Student: The target is a bacterial protein containing an mpaB/mpaB'/rubber oxygenase catalytic domain: MDYFVAKDSVVRAIWGKADTVLFIFAGAAAEFAVNKAVDWLYFTGRLPADPLGRLFSTVEYARRIVFANRQGAEQAIDTIAAIHSAVEAKRGQAIPAWAYRDVLYMLIDYSIRAFELLERQLTEPEKAEVFDVFCRVGQRMGIPELPATYAAWLPDRQLHLQQDLLHSTFTTDLYRQYRKHLGPLRYRLLLQGQRLVVPAVVRQQLRLGQHSWLRAVVPLYRYSQHAALFRWLKTSLLPPTYRAQIAALDMAPAATLPQAA

The starting binder is a nanobody: QLQLVESGGGLVQAGGSMRLSCAASGFSLDGDTGWHRQAPGKQRELVAKIINGITYYDDSVKGRFTISRDNTKNTVYLQMNSLKVEDTAVYYCAAHYELFLGDIAYWGQGTQVTVSS

Where do they meet?

Tutor: At a mostly helical site. The binder's CDR3 loop lies against the target's hydrophobic Phe32, Ile80, Ile83 and Val103, beside Arg54 and His84, while CDR1 reaches target Tyr61 and Arg64. All structures and binding effects here are computed, not measured. Numbering runs sequentially along each chain rather than by an antibody scheme. Mutated residues are always the binder's, and their partners the target's.

Student: Leu101 touches target Phe32, Ile95 and Val103. Its backbone hydrogen-bonds to His84, and Gly102's to Arg54 and His84. What does Leu101Ile/Gly102Asp do?

Tutor: The predicted effect is negative, so the start remains our template, the best design so far. The mutant has no reliable placement; branching near the backbone or losing glycine's flexibility may strain the loop.

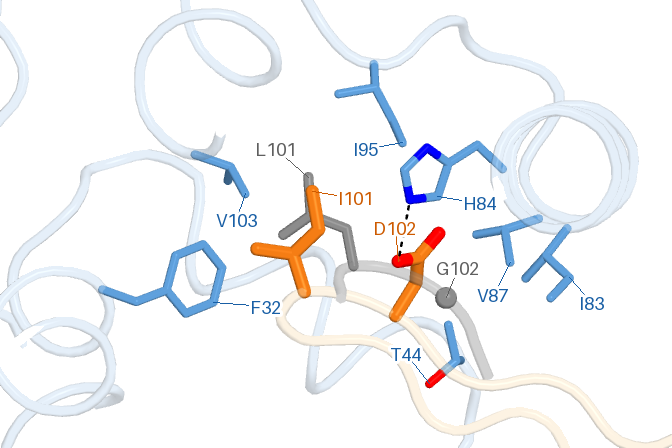
Leu101Ile/Gly102Asp near target Phe32, His84 and Ile95, with old side chains gray, new ones orange and target residues blue. These views use one predicted model apiece and draw its polar contacts as dashes; the text counts only contacts that most of the models share.

Student: Glu98 forms a salt bridge with target Arg54, and Leu99 contacts Tyr61, Ile80 and Ile83. What about Glu98Gln/Leu99Asn?

Tutor: It is less likely to bind, by the model, and its contacts are uncertain. Removing a charge or putting an amide among hydrophobic residues could be responsible.

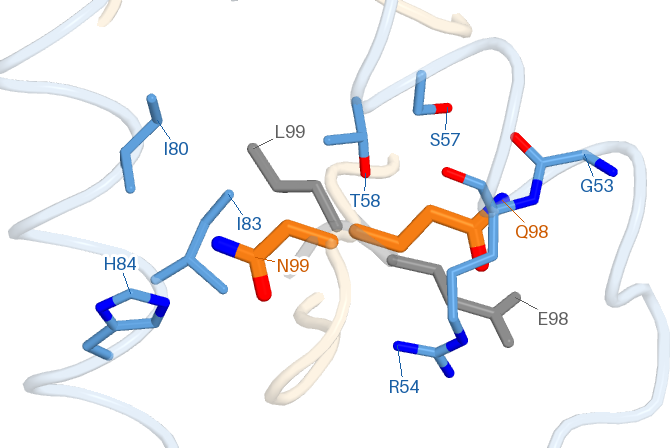
Glu98Gln/Leu99Asn near target Arg54, Ile80 and Ile83.

Student: Ile51, in CDR2, has no consistent partner. How does Ile51Phe fare?

Tutor: The predicted effect is positive, and this becomes the template. Phe51 rests against target Ser57, so the larger ring probably spans a gap that isoleucine cannot.

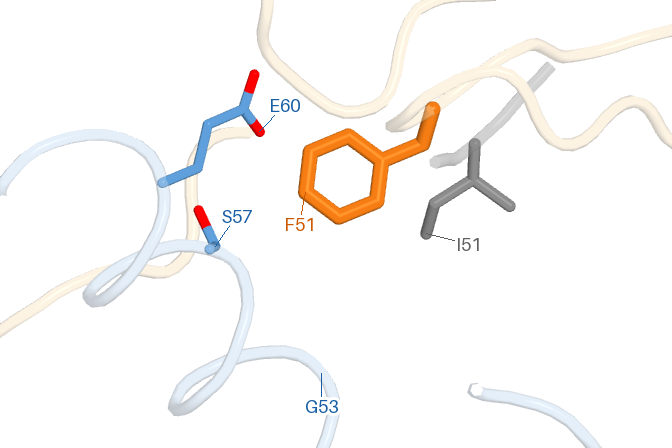
Ile51Phe beside target Ser57 and Glu60.

Student: Ser28 grazes target Thr79, and Phe51 meets Ser57. Phe100 nestles among Thr58, Ile80, His84, Val103 and Leu107, with backbone hydrogen bonds to Arg54 and Thr58. And Ser28Thr/Phe51Gln/Phe100Arg?

Tutor: The predicted effect is strongly negative, with no dependable structure. Burying arginine's charge in a largely hydrophobic pocket is a plausible cause, though the three mutations aren't separated.

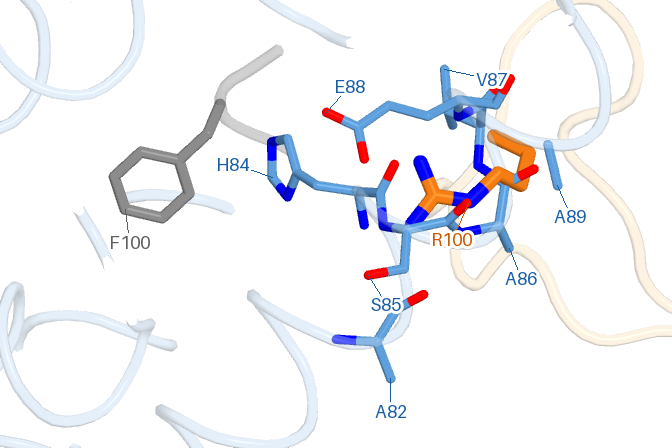
Phe100Arg, overlaid on the template's pose, near target His84 and Val87.

Student: What if Leu99Phe alone replaces the leucine touching target Tyr61, Ile80 and Ile83?

Tutor: By the model, that mutant is less likely to bind. Phe99 contacts Thr58, Ile80 and His84 and makes a backbone hydrogen bond to His84, while binder Phe100 loses Ile80 and His84. In this loop, the neighboring rings may compete for space.

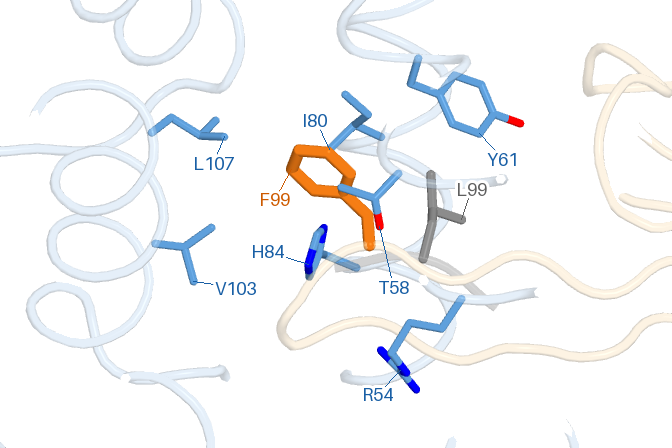
Leu99Phe among target Thr58, Tyr61, Ile80 and His84.

Student: Phe100Pro removes the ring from the target pocket around Thr58, Val103 and Leu107. What happens?

Tutor: The predicted effect is about neutral, and the template stays. Pro100 touches Phe32 and Thr58. Binder Leu99 gains His84 and a backbone bond to Arg54, and binder Ile54 reaches Gln245. These gains may offset the backbone bonds lost by Leu101 and Gly102.

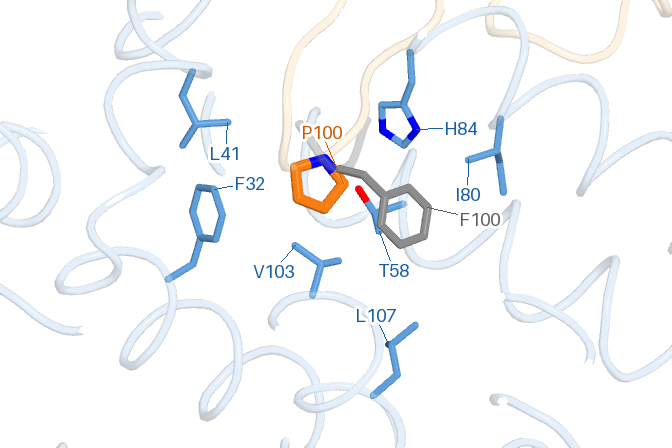
Phe100Pro near target Phe32, Thr58 and Val103.

Student: Tyr97 and Ile104 lean on target Ile83, Ile104 also on Ala86, and Phe100 fills its pocket. How about Tyr97Lys/Phe100Asn/Ile104Leu?

Tutor: The model finds it far less likely to bind and cannot place it reliably. Trading two aromatic rings for polar side chains probably sacrifices hydrophobic packing.

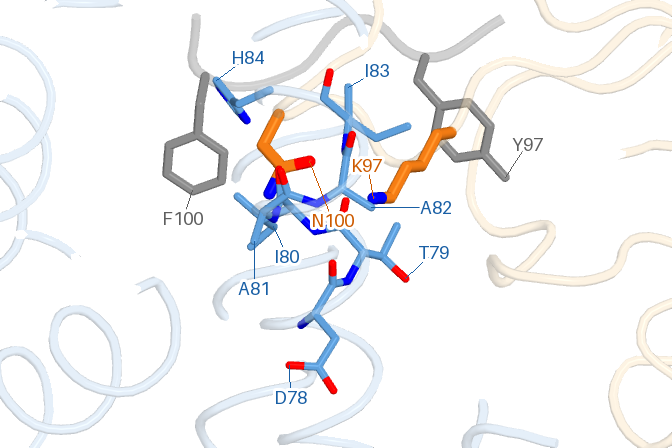
Tyr97Lys/Phe100Asn, overlaid on the template's pose, near target Ile80 and Ile83.

Student: Tyr97Leu/Glu98Asp/Gly102His alters the residues that touch target Ile83, pair with Arg54, and hydrogen-bond to Arg54 and His84, respectively. The result?

Tutor: A strongly negative predicted effect. No trustworthy contacts explain it, though the shorter side chains may fall short of their partners, or histidine may crowd the loop.

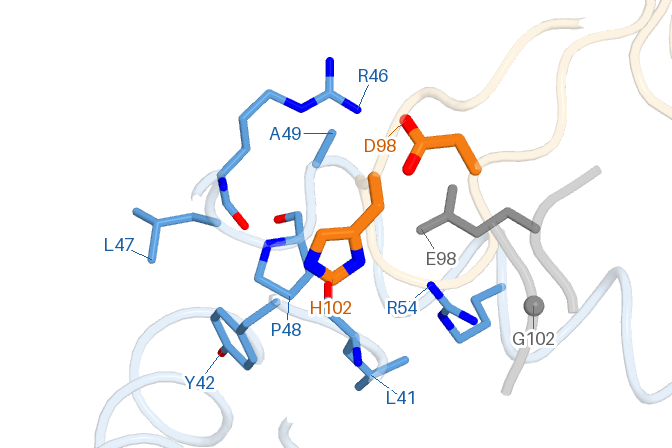
Glu98Asp/Gly102His, overlaid on the template's pose, near target Arg46 and Arg54.

Student: Phe51 meets target Ser57, Leu99 meets Tyr61, Ile80 and Ile83, and Tyr106 also touches Ile83. What of Phe51Tyr/Leu99His/Tyr106Phe?

Tutor: Binding is much less likely, by the model, and the pose is unresolved. Polar histidine may suit those isoleucines poorly, but the other mutations could contribute.

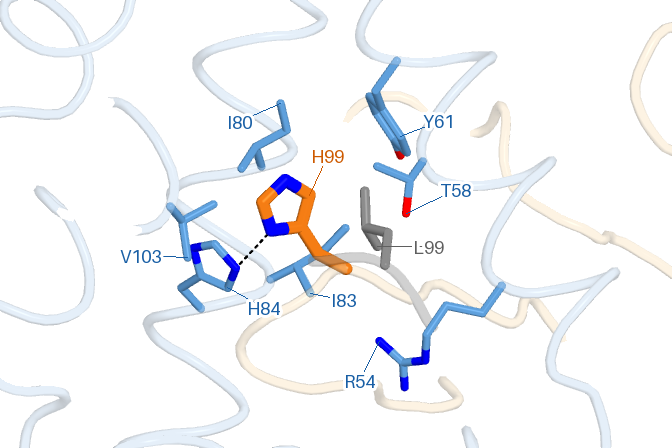
Leu99His among target Tyr61, Ile80 and Ile83.

Student: Asp30 hydrogen-bonds to target Tyr61 and forms a salt bridge with Arg64. What does Asp30Gln do?

Tutor: Its predicted effect is strongly negative, with no clear placement. Glutamine is longer and uncharged, which suggests that the short carboxylate anchors CDR1.

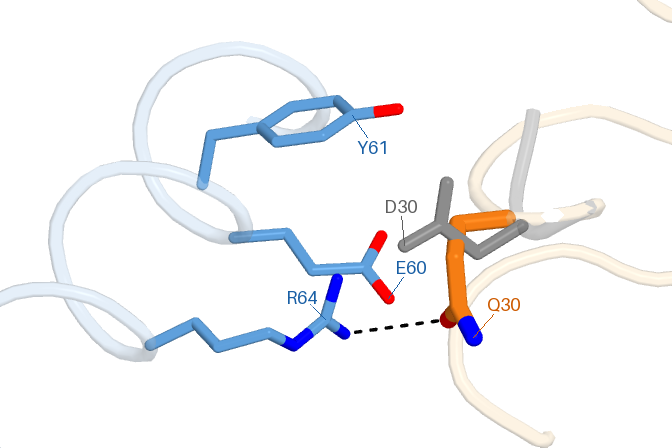
Asp30Gln beside target Tyr61 and Arg64.

Student: And Phe100His, changing the ring that touches target Ile80, Val103 and Leu107?

Tutor: It is far less likely to bind, by the model. Its contacts are uncertain, but since proline is tolerated, histidine's polarity seems a likelier problem than its smaller size.

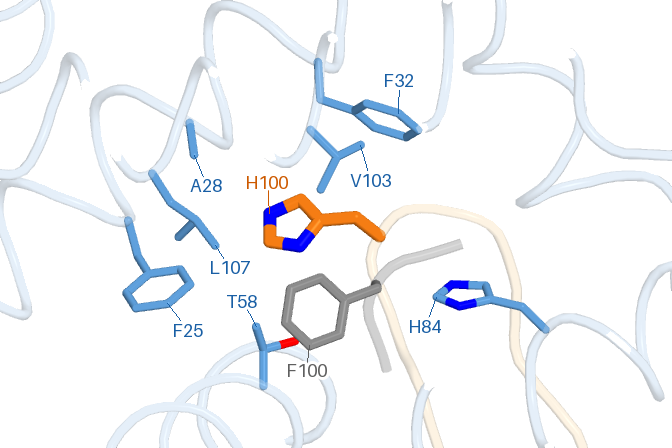
Phe100His near target Phe32, Val103 and Leu107.

Student: Glu98 pairs with target Arg54, Phe100 occupies the pocket, and Tyr106 touches Ile83. How does Glu98Trp/Phe100Trp/Tyr106Asp fare?

Tutor: The predicted effect is strongly negative, and no convincing pose emerges. The tryptophans may be too bulky, or aspartate may be unwelcome beside Ile83.

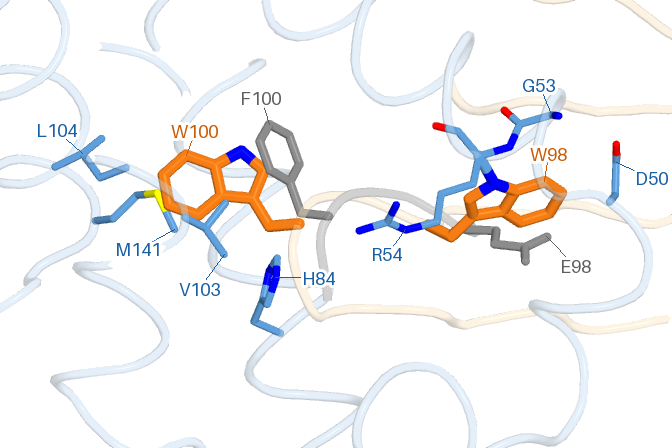
Glu98Trp/Phe100Trp near target Arg54, His84 and Val103.

Student: Tyr97 rests on target Ile83, while Asp103 only brushes Arg46, Arg54 and Val87. What about Tyr97Phe/Asp103Glu?

Tutor: Although both mutations are conservative, the model makes binding much less likely. Without a reliable structure, the contacts don't explain why.

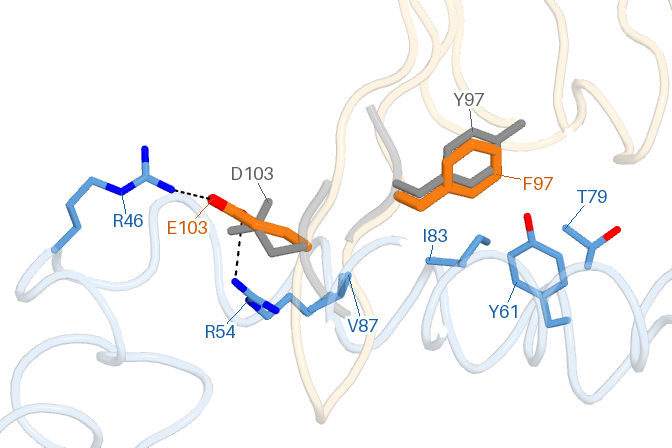
Tyr97Phe/Asp103Glu near target Arg46, Arg54 and Ile83.

Student: And Asp103Leu alone, at that same light contact?

Tutor: The predicted effect is strongly negative, with the placement uncertain. Aspartate may be attracted to the target's nearby arginines even without close contact, which leucine cannot be.

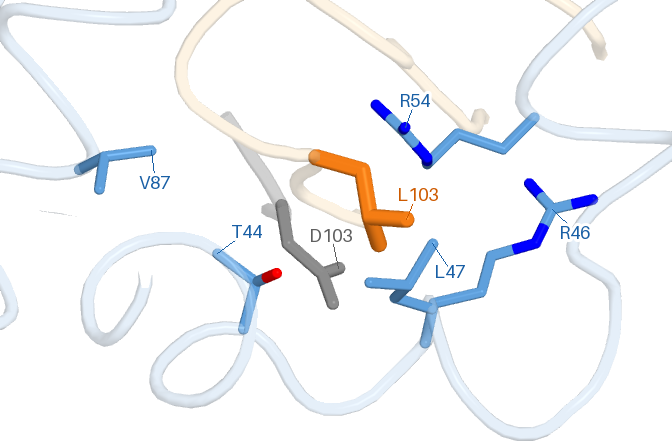
Asp103Leu near target Arg46, Arg54 and Val87.

Student: Glu98 pairs with target Arg54, Leu99 touches Tyr61, Ile80 and Ile83, and Gly102's backbone bonds to Arg54 and His84. What does Glu98Ala/Leu99Phe/Gly102Ala do?

Tutor: It is more likely to bind, by the model, and becomes the template. Ala98 still touches Arg54 and adds a backbone bond to Ser57. Phe99 contacts Thr58, Tyr61, Ile80 and His84, Ala102 meets Ile83 and His84, and binder Asp103 gains a salt bridge with Arg46. Since Leu99Phe alone is unfavorable, the alanines may help the loop accommodate the ring.

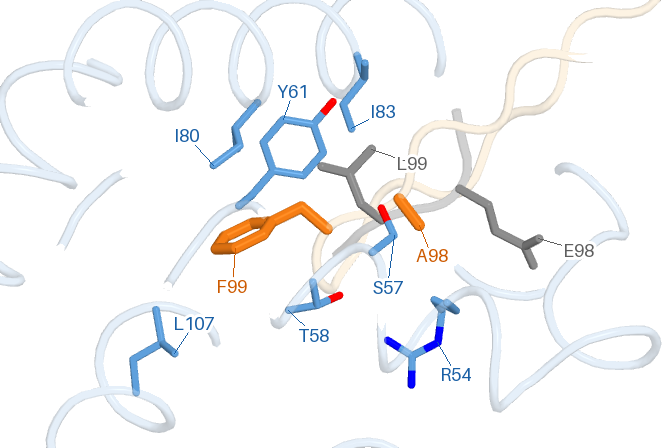
Glu98Ala/Leu99Phe near target Arg54, Ser57, Tyr61 and Ile80.

Student: Ala98 now meets target Arg54 and Ser57, and Phe100 touches Phe25, Phe32, Thr58, Val103 and Leu107. What about Ala98Arg/Phe100Pro?

Tutor: The predicted effect is positive, so both mutations are kept. Arg98 retains alanine's contacts, and Pro100 sits against Phe32, Thr58 and Val103. Binder Phe27 gains Thr79, while Phe99 gains Ile83 but loses Thr58 and a backbone bond to His84. Proline may stiffen this version of the loop in a useful shape, though neither mutation is isolated on this template.

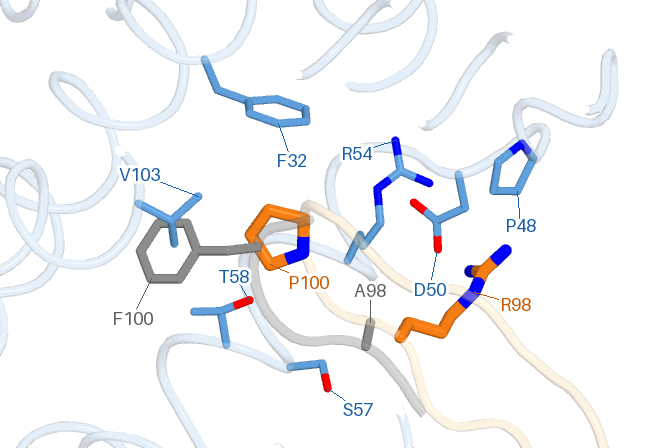
Ala98Arg/Phe100Pro near target Phe32, Arg54, Ser57 and Thr58.

Student: Which design is best overall?

Tutor: The one carrying Ile51Phe/Glu98Arg/Leu99Phe/Phe100Pro/Gly102Ala. By the model it is far more likely to bind than the start, though confidence in its interface is moderate. Its sequence is: QLQLVESGGGLVQAGGSMRLSCAASGFSLDGDTGWHRQAPGKQRELVAKIFNGITYYDDSVKGRFTISRDNTKNTVYLQMNSLKVEDTAVYYCAAHYRFPLADIAYWGQGTQVTVSS

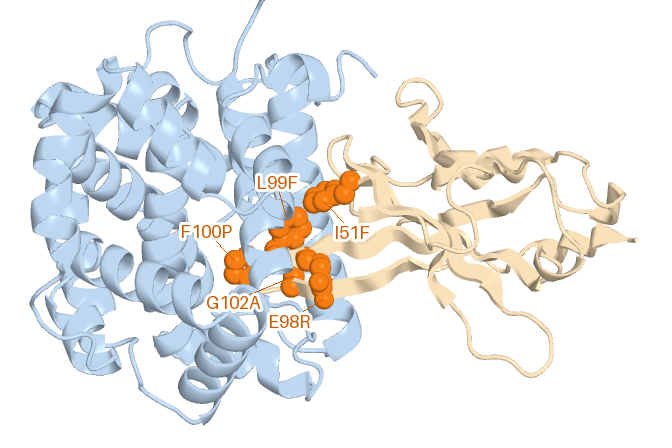
The final complex, with the target pale blue, the binder pale orange and side chains that differ from the start as orange spheres.

Student: So what does this target want from a binder?

Tutor: The predictions favor a nonpolar CDR3 tip: Phe99 against target Tyr61, Ile80, Ile83 and His84, Pro100 and Leu101 against Phe32 and Val103, and a small Ala102 beside His84. These seem to work as a set, since neither Leu99Phe nor Phe100Pro helps alone. Position 98 need not be acidic, as alanine and arginine both reach target Ser57 through their backbones.

Around the tip, the predictions favor an aromatic Phe51 by target Ser57 and Glu60, and two short acids, Asp30 facing Arg64 and Asp103 facing Arg54. They disfavor removing either acid or putting histidine at 100. Less certainly, because the evidence comes from combined mutations, they also disfavor other polar side chains at 99 or 100, larger ones at 102, and replacing Tyr97.